Residue replacements in a minibinder against peroxiredoxin-6

The target, peroxiredoxin-6: MQGMLLGDVFPNFEADSTFGQMKLHDFLGDSWGVLFSHPGDFTPVCTIELGRAAQLSPEFSKRNVKLMALSVDSLQEHHDWSKVCLCPSEVCASVDQLFPFPIIADDRRELVEKLGMLDPEEKDRNGMPLSARCVFVIGPDKKLKLSILYPATTGRNFDEILRVIDSLQLTAHNRVATPVDWRPGNSVMVPPRIPETEAATLFPAGIYTKDLPSGKK

The starting binder, 66 residues long: GRRIIINITVIEDGLDDEQRERLERRINALRILVNYRYSSDDDDDETFNFIIEASKNGFSVRRLPQ

Backbone model:
């Protein structure tokens, strides 16, 4: 199975999560989404990643982005893990406080197989494959806008995830592209246009640059 | 540098060996997260107090007030 390609519409899958049973498209509504998988609950790298994602939840919310985590661990493992990951913060004064985003239980591996999120080099104690450190950015149109696949030994950079979301949202609202090493506030590129009516005339080949939102190049 | 002190009170009841190993993984994850998130060059030590309850029927963790 090839998994998800850019521009593919995500299936409106139904899944059990720490927020209860959910359907993807209903959960997302009009927002962007980030679906990220991890190899295993309670492992060191996954735990600090989940804790970091929880800390950054307001930054995703500001961008109209809903987070969703996923692994092949059971729903009960996710419930227990969310308690551990939330507990150290000052906001964990209440034992009933919910984790800020759902953690999807794909213990039958149906979603990870369909979406191409398995890591064949990582196995549970029964020899069954685990999910990779995958990141899918989903647009409000429910299409895959960007994916990043990390091996188990490389922790993810959530600042980079925020950066690429900023680029995707900027380019969704403007006919521009973000250049190499782009950061929010840097200049963007305006792709050249070649009108068909000028085919007999030599066009100046070039890439126009444009500053957004500063309006300078 | 700053010293992180983590006190975890564990109340367990009726765990088999596999469940006890899982409990140890949960405790270790909590220690790792606290040390990673709150390590700094601050002058003050910080103490974190947790209570963990584990049985065949459930798991809970709660941060106690300082």
């Amino acid at each position: 199975m090839q998994g998800m390609l850019l521009g593919d519409v995500f299936p409106n899958f139904e899944a059990d999560s720490t927020f209860g049973q959910m359907k993807l498209h209903d959960f997302l509504g009009d927002s962007w989404g980030v679906l990220f998988s991890h190899p295993g609950d309670f492992t060191p790298v996954c735990t600090i990643e989940l804790g970091r994602a929880a800390q950054l939840s307001p930054e995703f919310s500001k961008r109209n982005v809903k987070l969703m985590a996923l692994s092949v661990d059971s729903l009960q493992e996710h419930h227990d893990w969310s308690k551990v990951c939330l507990c150290p913060s000052e906001v964990c004064a209440s034992v009933d406080q919910l984790f800020p985003f759902p953690i999807i239980a794909d213990d039958r591996r149906e979603l990870v197989e369909k979406l191409g999120m398995l890591d064949p080099e990582e196995k549970d104690r029964n020899g069954m494959p685990l999910s990779a450190r995958c990141v899918f950015v989903i647009g409000p149109d429910k299409k895959l806008k960007l994916s990043i696949l990390y091996p188990a030994t490389t922790g993810r950079n959530f600042d980079e995830i925020l950066r690429v979301i900023d680029s995707l949202q900027l380019t969704a609202h403007n006919r521009v592209a973000t250049p190499v090493d782009w950061r929010p506030g840097n200049s963007v590129m305006v792709p050249p246009r070649i009108p068909e009516t000028e085919a007999a005339t030599l066009f100046p080949a070039g890439i126009y640059t444009k500053d957004l939102p500063s309006g300078k190049k | 540098g700053r010293r992180i002190i983590i006190n975890i009170t564990v109340i367990e009841d009726g765990l088999d060996d596999e469940q006890r190993e899982r409990l140890e993984r949960r405790i270790n994850a909590l220690r790792i997260l606290v040390n990673y998130r709150y390590s700094s060059d601050d002058d003050d030590d910080e103490t974190f107090n947790f209570i963990i309850e584990a049985s065949k029927n459930g798991f809970s963790v709660r941060r106690l007030p300082q």

The site was a mostly helical surface with a nonpolar stretch that included the target's Phe42, Ile48, Val84, Cys87 and Pro88, along with the acidic Glu77 and Asp80. The binder met it with its first helix, the loop that followed, and its second and third strands. All structures and binding effects described here were computed, and only experiments could confirm them. Each mutant was made from the best design so far, called the incumbent, and compared with it.

The first replacement, R26E, reversed a charge on the binder's helix, where Arg26 lay against the target's Phe42 and Asp80 and formed salt bridges with Glu77 and Asp80. Predicted binding by the R26E mutant trailed that of the incumbent, so the starting design stayed. The mutant could not be placed reliably on the target. A glutamate would probably be repelled by the carboxylates that had attracted arginine.

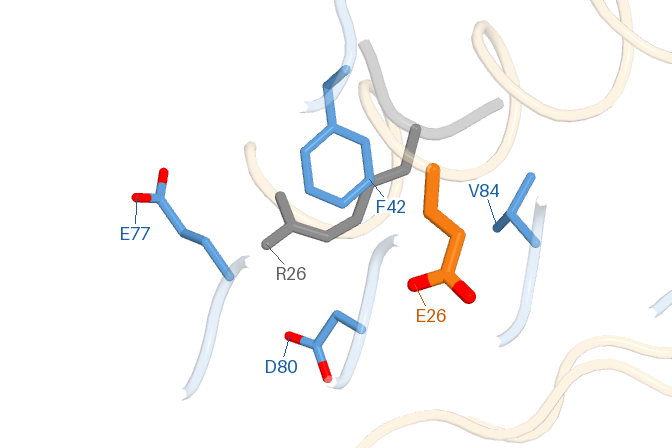
R26E, with the old side chain in gray, the new one in orange, and target residues Phe42, Glu77, Asp80 and Val84 in blue. Dashes in these pictures mark polar contacts in a single prediction; the text counts only contacts that most of the models share.

S39G removed the side chain of Ser39, a binder loop residue with no lasting target contact. Relative to the incumbent, it made the modelled interaction stronger, and it was carried forward. Gly39 made no lasting contact either, so contacts did not explain the gain. Glycine allows backbone angles that other residues disfavor, which may have eased the turn out of the helix.

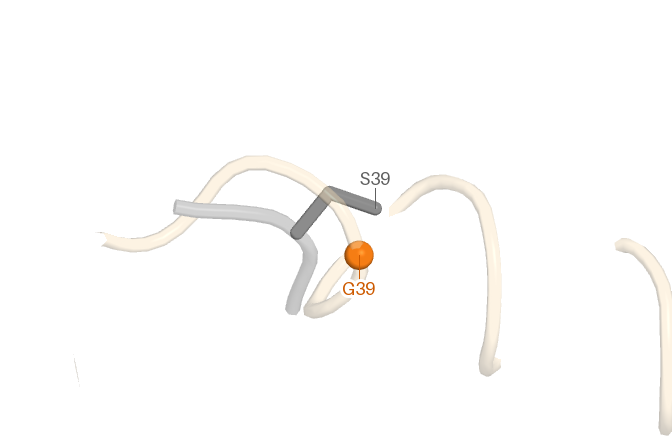
S39G, with no target residue near enough to be drawn.

N35Y put an aromatic ring on the binder's helix in place of Asn35, which did not engage the target. The model suggested that affinity stayed about where it was, and the replacement was not kept. Tyr35 also stayed clear of the target, presumably leaving its ring nothing to cover. A salt bridge appeared between binder Arg22 and target Glu77, without evident benefit.

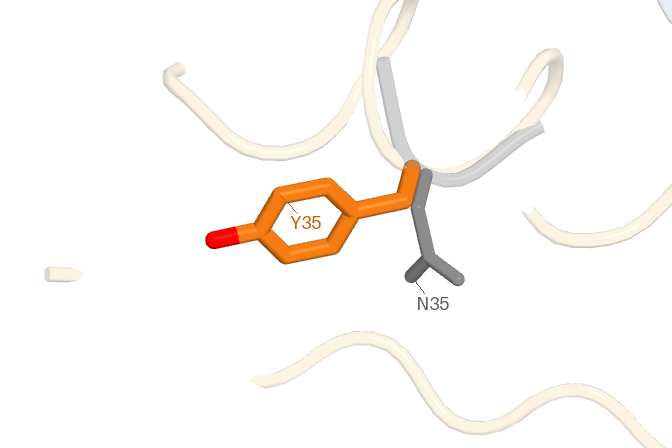
N35Y, with no target residue close enough to show.

Next came A29N, at a helix position where the binder's Ala29 rested its methyl group on the target's Phe42. Relative to the incumbent, predicted affinity was greatly lowered, and alanine stayed. No trustworthy bound arrangement emerged. A likely reading is that the larger, polar amide could neither fit this close approach nor find hydrogen bonds beside the ring.

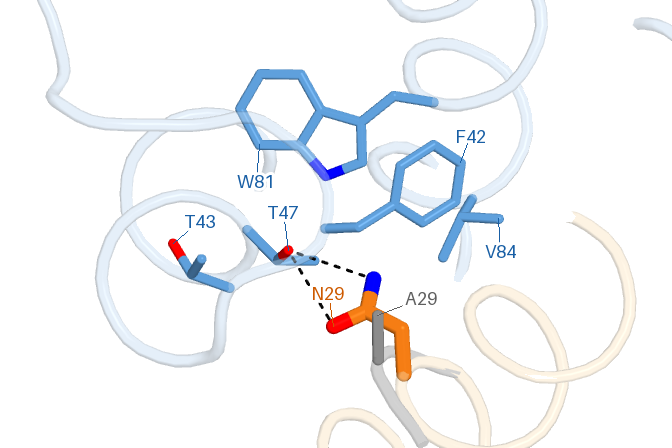
A29N among target residues Phe42, Thr43, Thr47, Trp81 and Val84.

Q19D introduced a negative charge early in the binder's helix, where Gln19 had no persistent partner on the target. The replacement was predicted to leave the binder about as potent as the incumbent, and it was set aside. Asp19 found no partner either, so the charge probably sat too far from the interface to matter.

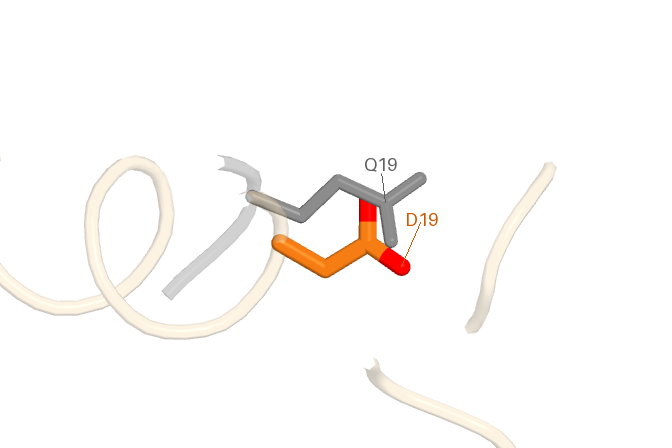
Q19D, with no target residue within drawing range.

R22Y replaced the binder's Arg22, a helix residue that only grazed the target's Glu77. Computed binding by this mutant fell behind that of the incumbent, which was retained. Tyr22 formed a hydrogen bond to target Asp80, and binder Arg63 gained a backbone-to-backbone hydrogen bond with target Cys92. These additions did not account for the decline. Perhaps a positive charge near the acidic patch was worth more, even without close contact.

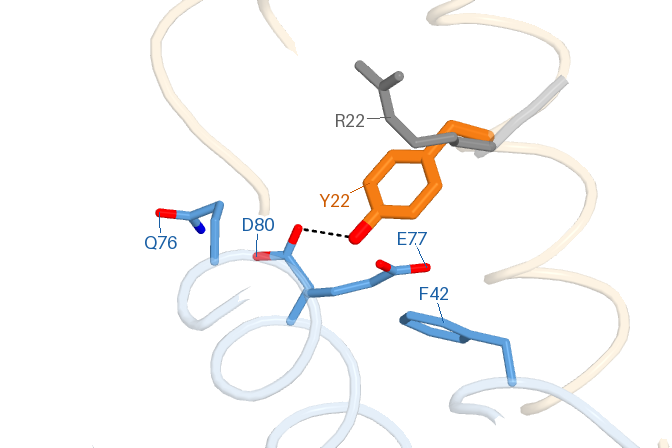
R22Y beside target residues Phe42, Gln76, Glu77 and Asp80.

R37L changed the end of the binder's helix. In the incumbent, Arg37 leaned on the target's Gln55 and donated a hydrogen bond to the backbone of Gly51. The replacement made the predicted interaction much stronger, and the design carrying S39G/R37L became the incumbent.

Leu37 nestled against the target's Ile48, Gly51, Arg52 and Gln55. Nearby, binder Tyr38 gave up its hydrogen bond to the backbone of target Pro88 and came to rest on Ser89, while binder Arg63 settled against Pro88. A glycine in a helix, such as the target's Gly51, leaves a hollow among its larger neighbors. Leucine probably filled that hollow without the cost of holding a positive charge beside the target's Arg52.

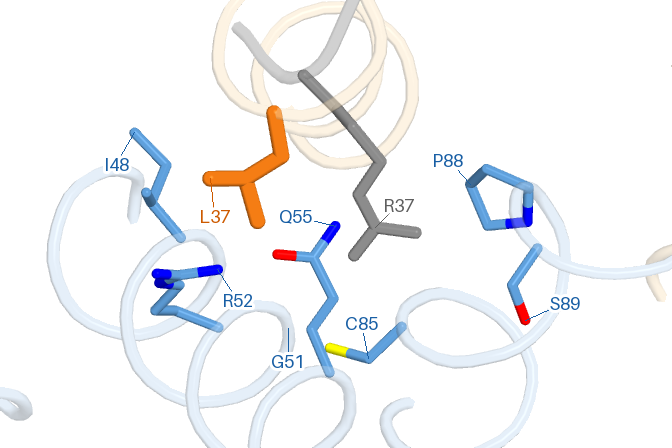
R37L with target residues Ile48, Gly51, Arg52, Gln55, Cys85, Pro88 and Ser89.

R26Y returned to the binder's Arg26, which still touched the target's Phe42 and paired with Glu77 and Asp80. The model suggested that affinity was far lower than before, and the mutant was dropped. Tyr26 contacted target Phe42, Asp80 and Val84 and hydrogen-bonded to Asp80, while binder Arg22 and Arg25 reached Asp80 and Phe42, respectively. However, binder Phe59 lost its hold on target Asp80, Lys83 and Val84. A neutral ring apparently could not stand in for the charge, and may also have displaced Phe59.

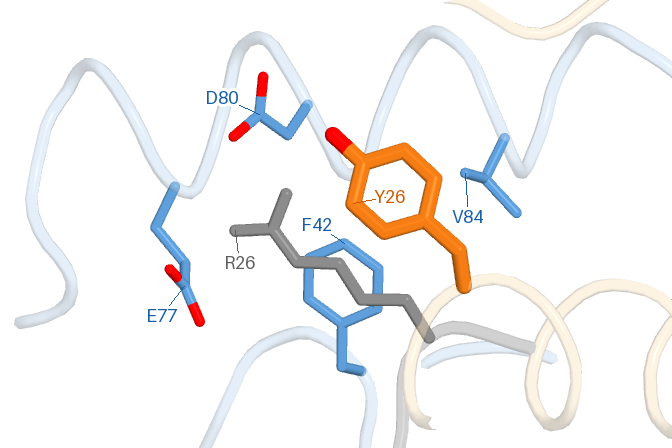
R26Y facing target residues Phe42, Glu77, Asp80 and Val84.

Y36L concerned the binder's Tyr36, a helix residue whose ring lay on the target's Ile48. Expected affinity was lowered relative to the incumbent, so tyrosine was kept. Leu36 still touched Ile48, and no change of partners explained the loss. The broad ring may simply have covered the isoleucine better.

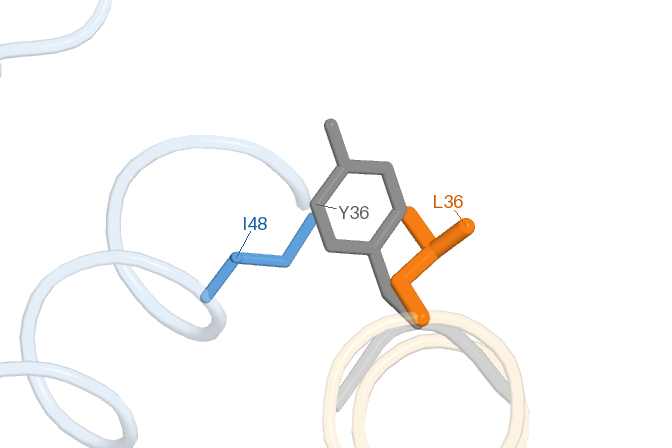
Y36L next to target residue Ile48.

Y38D placed a short acidic side chain in the binder's loop, where Tyr38 had covered the target's Pro88 and Ser89. It rendered the binder far less potent than the incumbent in the prediction, and it was discarded. Asp38 kept no stable contact with the target. Aromatic rings stack well on proline, whereas aspartate offers little nonpolar surface and probably preferred to remain in water.

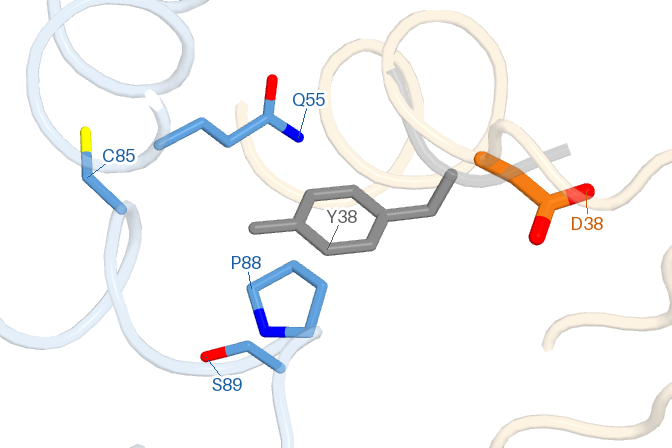
Y38D with target residues Gln55, Cys85, Pro88 and Ser89.

F59A removed a ring from the binder's third strand. Phe59 had pressed on the target's Asp80 and Val84, and its backbone had hydrogen-bonded to Lys83. Modelled binding by the F59A mutant fell short of the incumbent's, and phenylalanine stayed. Ala59 lost steady contact altogether, including the backbone bond, which suggests that the ring had helped hold the strand in place. Contacts along the binder's helix shifted too: Arg26 lost its salt bridge to target Glu77 and Ala29 left Phe42, although Arg25 met Phe42 and both Arg26 and Leu33 reached Val84.

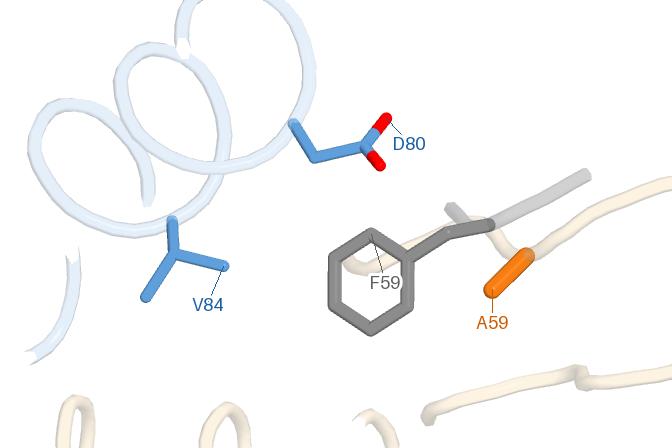
F59A beside target residues Asp80 and Val84.

V61T exchanged a methyl group for a hydroxyl on the same strand, where Val61 sat against the target's Lys83, Val84 and Cys87. Relative to the incumbent, it made the computed interaction weaker, and it was not adopted. Thr61 retained only Cys87. Binder Arg26 lost its packing against target Phe42 and Asp80 and its bridge to Glu77, and now touched Val84, while binder Arg22 paired with Asp80 and Arg25 met Phe42. Since threonine and valine are nearly the same shape, added polarity was the likely cause.

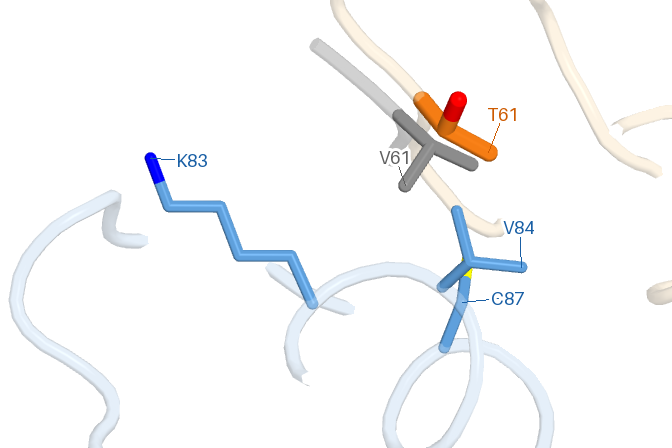
V61T with target residues Lys83, Val84 and Cys87.

Y38T put a small, branched residue in place of the binder's Tyr38, the loop ring lying over target Pro88 and Ser89. The model put affinity far below that of the incumbent, which stood. Thr38 only brushed Pro88. The backbone of binder Leu37 gained a hydrogen bond to target Gln55, but binder Arg63 lost contact with target Val91. Threonine is uncharged, so the problem it shared with aspartate was probably too little reach to cover the proline.

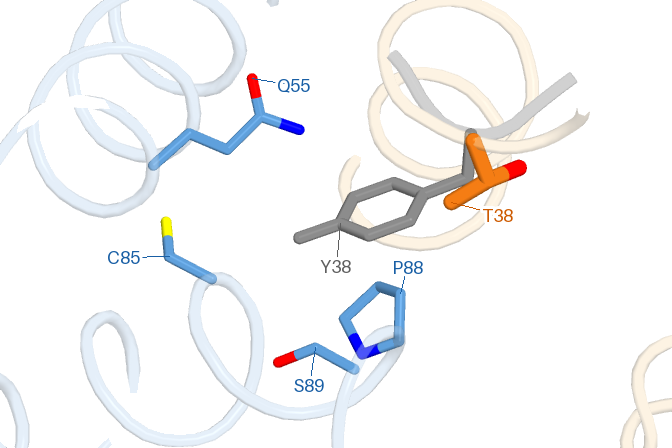
Y38T near target residues Gln55, Cys85, Pro88 and Ser89.

L64M altered the binder's third strand at Leu64, which made only glancing contact with the target's Val91. Predicted affinity was neither clearly raised nor lowered, and the incumbent remained. Met64 touched Val91 just as lightly, as might be expected when similar nonpolar residues are swapped at the rim of an interface.

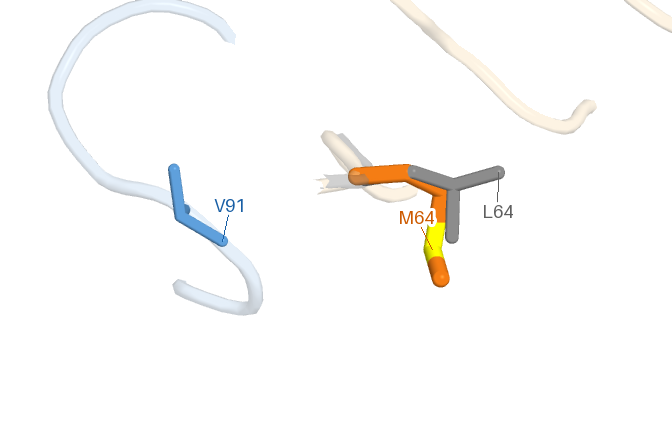
L64M beside target residue Val91.

R26F substituted a purely nonpolar ring for the binder's Arg26, the partner of target Phe42, Glu77 and Asp80. The replacement was predicted to make the binder much less potent than the incumbent, and arginine stayed. Phe26 lay against target Phe42, Asp80 and Val84. Binder Arg22 bridged to Asp80 and joined Arg25 on Phe42, but binder Leu30 lost target Pro88, and binder Leu37 lost Ile48 and Gly51. Together with the glutamate and tyrosine results, this suggested that the position needed positive charge as well as packing.

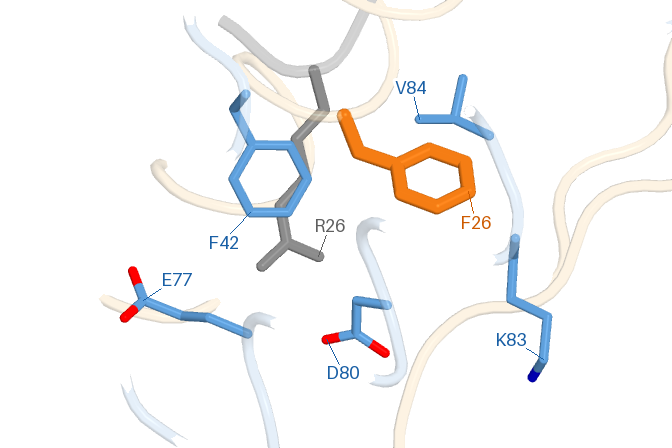
R26F among target residues Phe42, Glu77, Asp80, Lys83 and Val84.

Y38M set a flexible nonpolar chain where the binder's Tyr38 met the target's Pro88 and Ser89. Predicted binding by the Y38M mutant trailed that of the incumbent, and it was not kept. Met38 contacted target Cys87 and Pro88. The binder's Leu30, Val34 and Phe50 all lost Pro88, although Leu30 gained Cys87, Leu33 gained Val84, and the Leu37 backbone bonded to target Gln55. The setback was milder than with aspartate or threonine, consistent with methionine supplying part of the surface that the ring had provided.

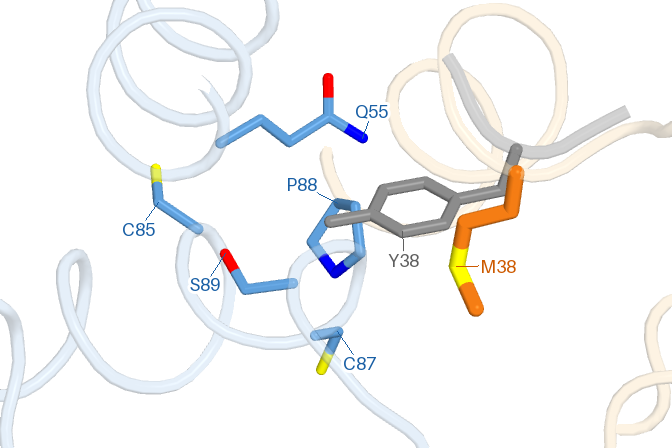
Y38M with target residues Gln55, Cys85, Cys87, Pro88 and Ser89.

The best design overall was S39G/R37L, which had a confidently modelled interface and was predicted to bind far better than the starting binder. Its sequence was: GRRIIINITVIEDGLDDEQRERLERRINALRILVNYLYGSDDDDDETFNFIIEASKNGFSVRRLPQ

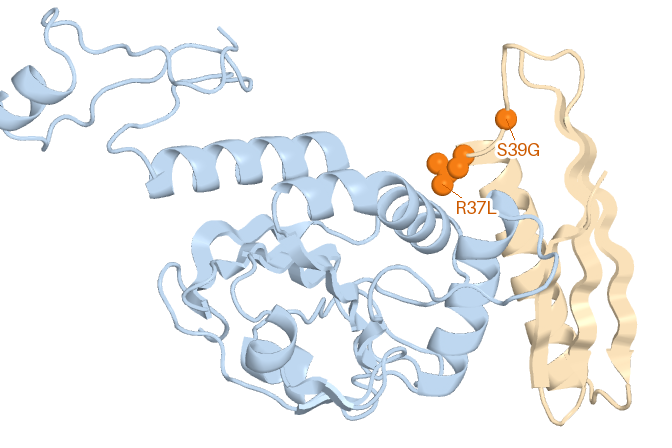
The whole final complex, with the target in pale blue, the binder in pale orange and the S39G/R37L replacements as orange spheres.

For this target, the predictions favor a binder helix with a closely fitted nonpolar face. That means a small residue such as Ala29 against the target's Phe42, a ring such as Tyr36 over Ile48, and leucine at position 37 among Ile48, Gly51, Arg52 and Gln55, the source of the largest predicted gain. Beyond the helix, they favor a large aromatic residue at binder position 38 over target Pro88, glycine at 39, and the nonpolar Phe59 and Val61 around target Val84. The binder's Leu30, Ile32, Leu33, Val34, Phe50 and Arg63 also lined the interface, but replacements there were not tested.

Opposite the target's Glu77 and Asp80, the predictions favor positive charge, chiefly the binder's Arg26, with support from Arg22. They disfavor trading those arginines for rings, placing an acid at 26, adding polar bulk at 29 or a hydroxyl at 61, and removing the rings at 36, 38 or 59. The replacements tried at binder positions 19, 35 and 64, which had little or no contact with the target, left predicted binding about the same.